Designing a minibinder against a bacterial lipoyl-binding domain-containing protein

Target sequence: MVIEVRVPDLGFGPDEPIRLSLWYAEEGTRLCQGDHLAELVVPGAVVDIDAPVDGVLLERLVGLDDTLQVGQVIARMETESWWPYSETQTSGELSDFPRS

Starting binder: MRVSITFPSRAAAYAQRERVRRRMPNVLARVYRVRAAGRTFWVLEVVDRNSSPAALARARRNRSSPEVSAQRAREYFRRYYERLRQ

Predicted starting complex, target first:
Amino acid sequence: MVIEVRVPDLGFGPDEPIRLSLWYAEEGTRLCQGDHLAELVVPGAVVDIDAPVDGVLLERLVGLDDTLQVGQVIARMETESWWPYSETQTSGELSDFPRS
Amino acid sequence: MRVSITFPSRAAAYAQRERVRRRMPNVLARVYRVRAAGRTFWVLEVVDRNSSPAALARARRNRSSPEVSAQRAREYFRRYYERLRQ
């Protein structure tokens, strides 16, 4: 299943431009839920967007320093691995048990 | 939704937390103090109310290295505030 990752509506004011400052992952990378995906910057704050699900980063749809809008799709992810090797690695064998 | 928002100021982090709580009643919003590279930062973590403790812990662990993250945040805030004074 392919899902879209969007710029969240975090309540910053209407005059606060949002910009993409960093991608933490390359297209084709397998991510676990909670892994860092992208860094956005707004006036006075730095925002880290985490992967919402386990899966593969399919596409990065925006470039560095692009100005973004709330709700804009910035990435597409596949929620299931395309190959078995990804599922047999650590995340596939371990449940998401607490580490705190 | 799983996001972390880093501020150089405690007041800014807590103000944003209250804004998020008013706008998004279905999330947990918590502020943490983080010390990295000799500097203190304030992180507002915003997650869906049903996120597992493991997912929350993983998000915190998966920050870029403390030195790189602190350098990026420090440099961004330096540039931002200098532009405001321009």

All structures and effects described here come from computation, and none from experiment.

1. V20I lengthens a side chain in the binder's first helix, where Val20 rests against target Leu10. In the prediction, the mutant looks like a wash. Ile20 only grazes Leu10, so the extra carbon seems to add no useful packing. The starting design remains the parent, the best design so far and the basis for the next mutant.

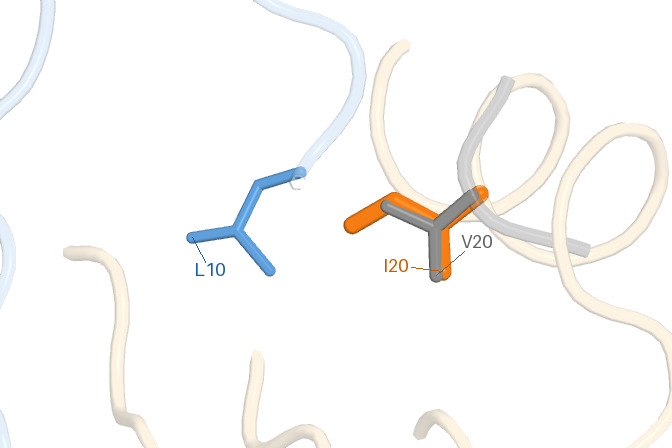
V20I beside target Leu10, with the old side chain in gray, the new one in orange and the target in blue. In every panel, a dashed line is a polar contact in that particular model; the text counts only contacts that most of the models share.

2. A54E puts an acid in the binder's second helix, where Ala54 has no stable contact with the target. Engineered into the parent, the replacement is predicted to preserve binding. Glu54 finds no steady partner either, which probably explains why its charge matters little. Alanine stays.

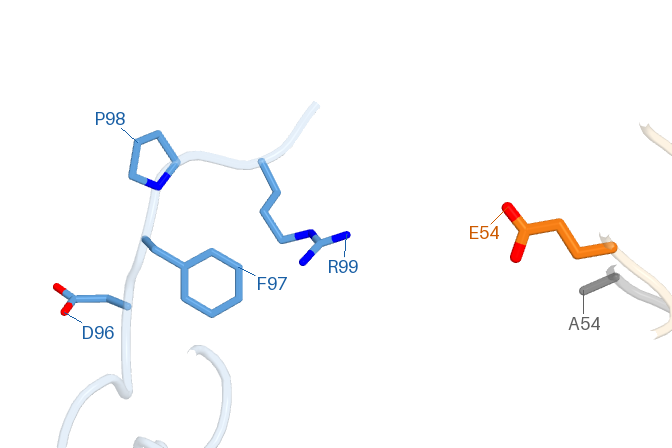
A54E with target Asp96, Phe97, Pro98 and Arg99.

3. A54L gives the same unengaged position a hydrophobic side chain. For the modelled complex, this is an affinity-neutral change, and it is not kept. Leu54 also makes no lasting contact. When an acid and a hydrocarbon are equally ineffective, the position likely lies outside the working interface.

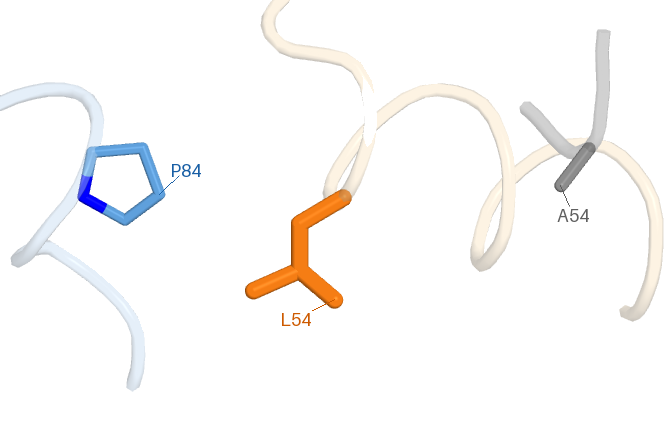
A54L near target Pro84, with the old binder superimposed on the new pose.

4. F77I replaces an aromatic ring in the binder's third helix that lies across target Gly44, Ala45 and Val46. Relative to the parent, it weakens the predicted association. Ile77 has no steady contact, and the binder shifts. Its Arg72 loses a salt bridge to target Glu39, Tyr76 a hydrogen bond to the Val42 backbone, and Tyr80 its packing on Pro43. A broad ring probably covers this stretch of small residues better than a shorter, branched chain can. Phenylalanine stays.

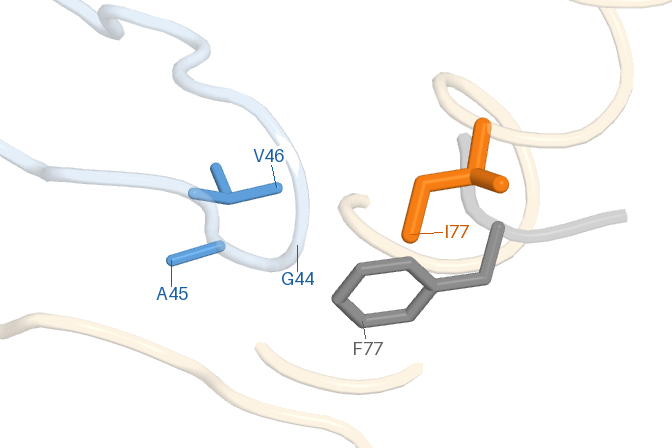
F77I with target Gly44, Ala45 and Val46.

5. R72E reverses a charge in the third helix, where binder Arg72 packs against target Leu22 and pairs with Glu39. Computationally, the mutant binds less favorably than the parent and is dropped. Glu72 makes no stable contact, and binder Phe77 loses its hold on target Val46. The likely cost is the missing salt bridge and packing, perhaps compounded by repulsion from Glu39.

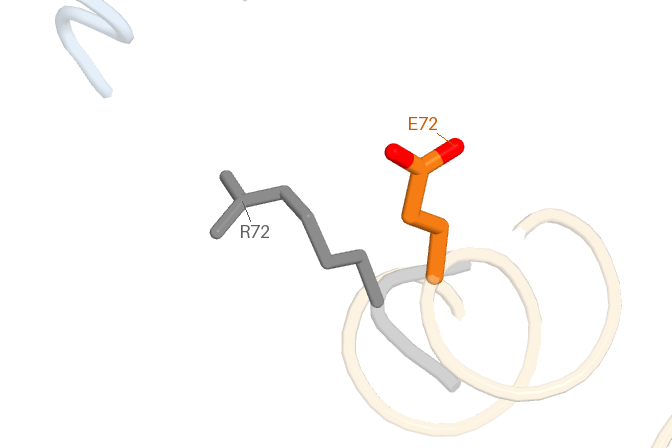
R72E, with the old binder superimposed on the new pose and no target residue near enough to draw.

6. S51F places a large ring in a binder loop, where Ser51 makes no steady contact. Following this replacement, predicted binding is enhanced, and the mutant becomes the parent. Phe51 packs against target Gln33 and Gly34, plausibly covering surface that serine cannot reach. The pose also shifts. Binder Tyr76, Phe77 and Tyr80 gain contacts with target Arg19, Pro43 and Pro17, respectively, while Tyr76 loses its hydrogen bond to Val42 and Phe77 leaves Ala45 and Val46. The gain may therefore reflect more than the ring's own contacts.

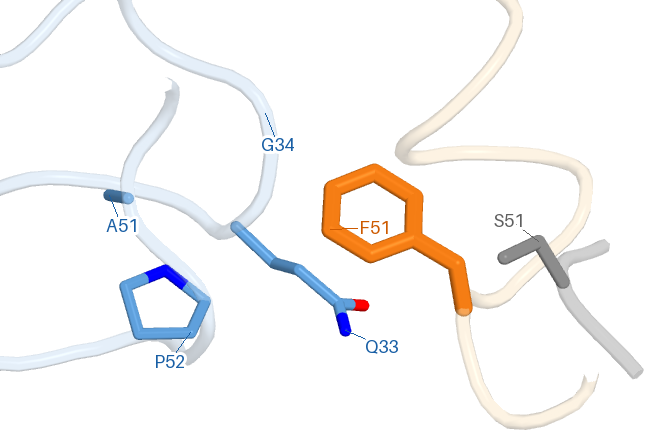
S51F with target Gln33, Gly34, Ala51 and Pro52.

7. S4E alters the binder's first strand, where Ser4 forms a main-chain hydrogen bond with target Asp48. The modelled mutant looks no better or worse than the parent. Glu4 keeps that bond but brings a like charge close to Asp48, while binder Met24 gains a contact with target Asp9. Strand pairing uses backbone atoms, which may be why an awkward charge is tolerated. Serine stays.

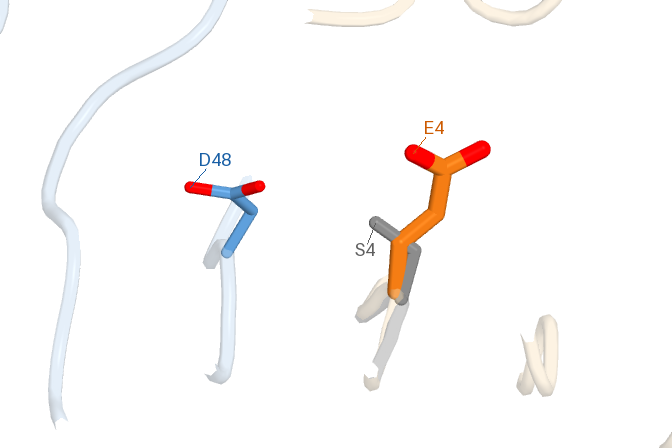
S4E beside target Asp48.

8. N62R changes a binder loop residue, Asn62, that packs against target His36 and hydrogen bonds to it through its own backbone. Built into the parent, the replacement leaves predicted binding intact. Arg62 instead bonds to the backbone of target Gly34 and leans on Asp35. One set of contacts appears to be traded for another of similar worth, and the parent stands.

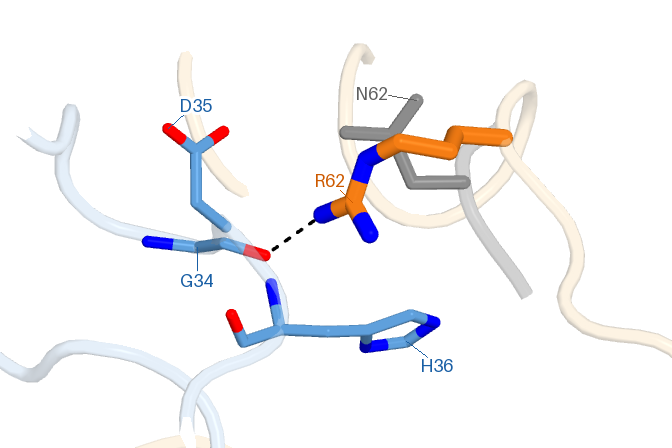
N62R with target Gly34, Asp35 and His36.

9. F51Y adds a hydroxyl to the binder's loop ring that touches target Gln33 and Gly34. In the computed complex, the change is neutral for affinity. Tyr51 retains Gln33 but not Gly34, and binder Arg2 stops packing on target Asp50. The ring against Gln33 may be the useful feature, with the hydroxyl adding nothing evident. Phenylalanine is retained.

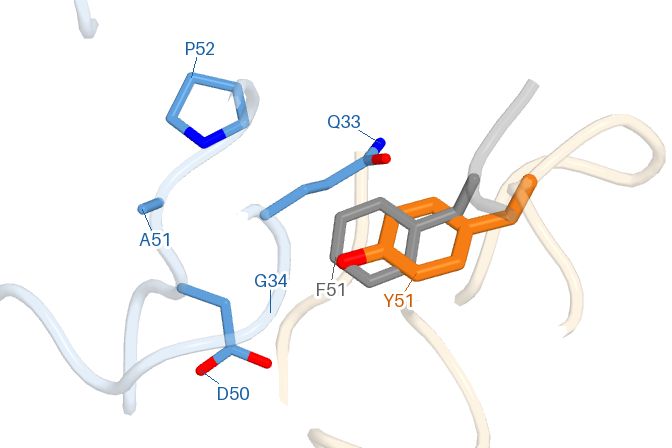
F51Y with target Gln33, Gly34, Asp50, Ala51 and Pro52.

10. N62Y puts an aromatic side chain in place of binder Asn62, the loop partner of target His36. Relative to the parent, it does not appreciably alter the predicted association, and it is set aside. Tyr62 has no steady contact, and binder Tyr76 loses touch with target Arg19. Together with N62R, this suggests that the contacts made at position 62 are dispensable.

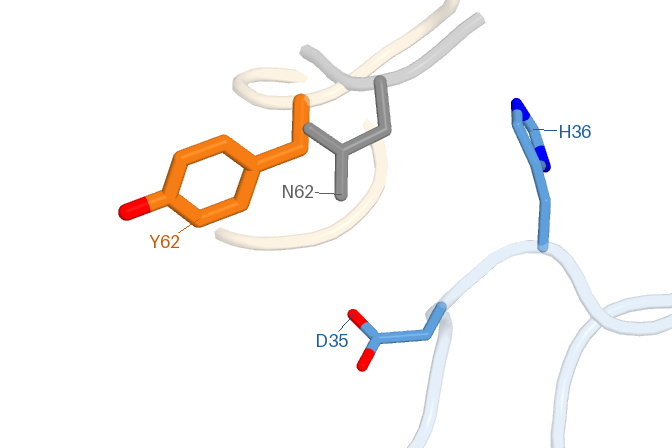
N62Y with target Asp35 and His36.

11. A73K introduces a long, basic side chain into the binder's third helix, where Ala73 just brushes target Val41 and Val46. Computationally, the mutant binds far more favorably than the parent and takes its place. Lys73 forms salt bridges with target Glu39 and Asp48 and packs against Val46. Lysine seems well suited here because its hydrocarbon stem can lie on the valine while its charged tip reaches the acids.

The pose shifts as well. Binder Ser69 now hydrogen bonds to target Tyr24, and Arg72 to the side chain and backbone of Ser21. The contacts that binder Tyr76, Phe77 and Tyr80 gained with S51F disappear. Lys73 may thus anchor the whole helix in a better position.

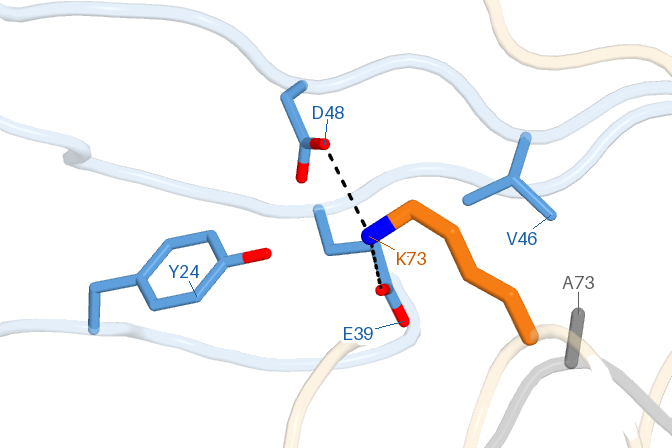
A73K with target Tyr24, Glu39, Val46 and Asp48, the old binder superimposed on the new pose.

12. R19K exchanges one basic residue for another in the binder's first helix, where Arg19 lightly touches target Gly11. Following the replacement, predicted binding is essentially unaltered. Lys19 packs against Gly11, and binder Arg58 gains a hydrogen bond to the target's Gln33 backbone. However, the bonds from binder Ser69 to target Tyr24 and from Arg72 to the Ser21 backbone are lost. These small changes may offset each other, and arginine stays.

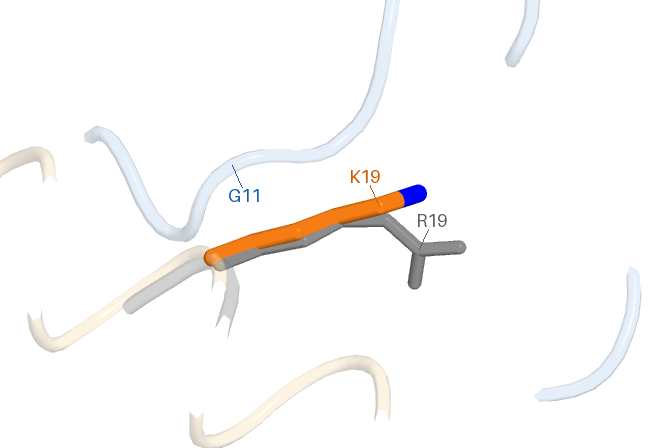
R19K beside target Gly11.

13. F77I is now made in the parent carrying S51F/A73K, where binder Phe77 once more covers target Gly44, Ala45 and Val46. In the prediction, the mutant looks like a step backward and is discarded. Ile77 only skims Gly44 and Val46, and the same hydrogen bonds lapse as with R19K. New contacts from binder Val3 to target Ile49 and from Arg58 to the Gln33 backbone evidently do not compensate. A loss in both backgrounds suggests that the ring supplies packing that isoleucine cannot.

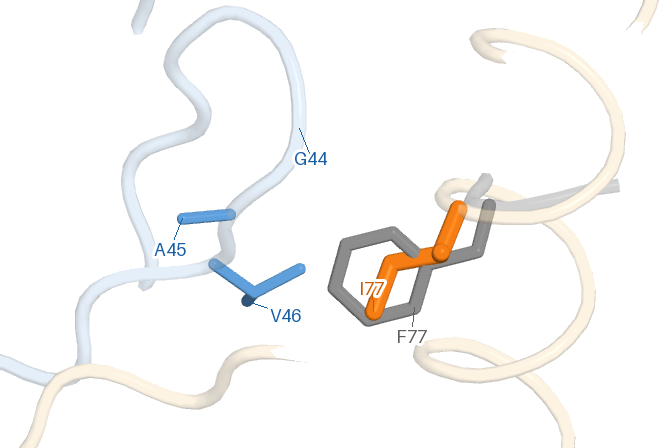
F77I in the S51F/A73K background, with target Gly44, Ala45 and Val46.

14. S4N places an amide on the binder's first strand, where Ser4 pairs with the backbone of target Asp48. Engineered into the parent, it is expected to preserve binding. Asn4 keeps the pairing, and binder Arg58 gains a hydrogen bond to the target's Gln33 backbone. As with S4E, the main chain appears to do the work, so serine remains.

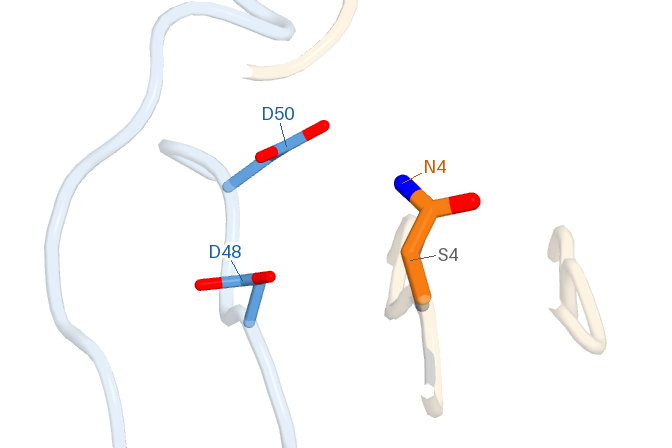
S4N with target Asp48 and Asp50.

15. N50D turns an amide into an acid in a binder loop, where Asn50 has no stable target contact. For the modelled complex, the variant is affinity-neutral and is not carried forward. Binder Asp50 is equally unengaged. Elsewhere, the backbone of binder Arg63 bonds to target His36, and Ser65 packs against and bonds to target Asp48. The contacts do not explain why these additions bring no gain.

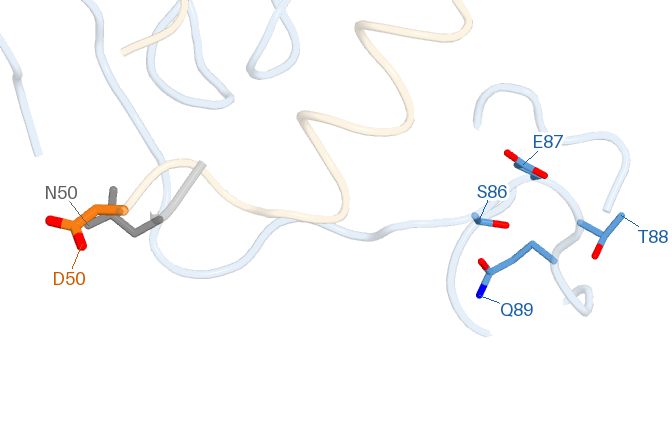
N50D with target Ser86, Glu87, Thr88 and Gln89.

16. S52H enlarges binder Ser52, a loop residue in glancing contact with target Gln33. Relative to the parent, the predicted association is about the same, and serine is kept. His52 touches Gln33 just as lightly, so the larger side chain seems to find no additional surface to cover.

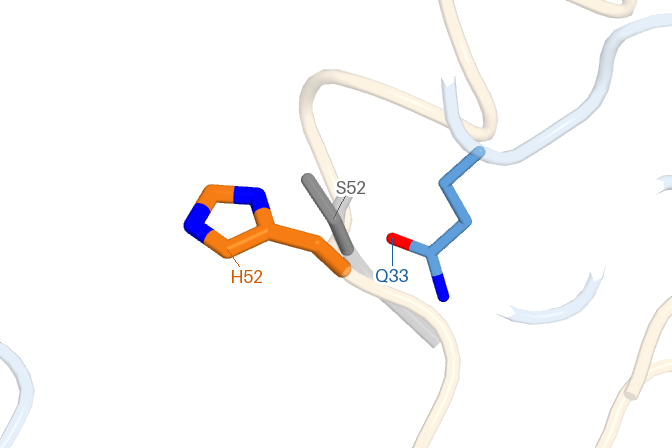
S52H beside target Gln33.

The best design overall is S51F/A73K. It is predicted to bind far better than the starting design, and its interface is modelled with confidence.

Final binder: MRVSITFPSRAAAYAQRERVRRRMPNVLARVYRVRAAGRTFWVLEVVDRNFSPAALARARRNRSSPEVSAQRKREYFRRYYERLRQ

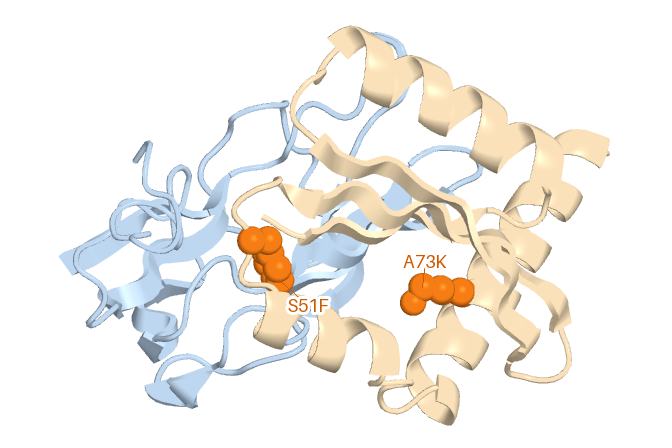
The final complex, with the target in pale blue, the binder in pale orange and the side chains that differ from the start as orange spheres.

The predictions favor a binder that pairs a strand with the target and lays a helix alongside it. Binder Arg2, Ser4 and Thr6 bond through their backbones to target Asp50, Asp48 and Val46, and position 4 accepts serine, glutamate or asparagine. Binder Val3, Ile5 and Val20 gather around target Leu10, while Gln16 bonds to its backbone and Arg23 pairs with Asp9. Of these supporting residues, only Val20 is varied, without benefit.

The clearest preferences lie in the third helix. They call for long, basic side chains, arginine at 72 facing target Glu39 and lysine at 73 reaching Glu39 and Asp48. They also favor phenylalanine at 77 over target Gly44 to Val46, flanked in the model by binder Tyr76 and Tyr80. In the loop, position 51 benefits from an aromatic ring against target Gln33, with phenylalanine and tyrosine about equal. The computed results argue against an acid at 72 or isoleucine at 77, and show no return from the replacements tried at binder positions 19, 50, 52, 54 and 62.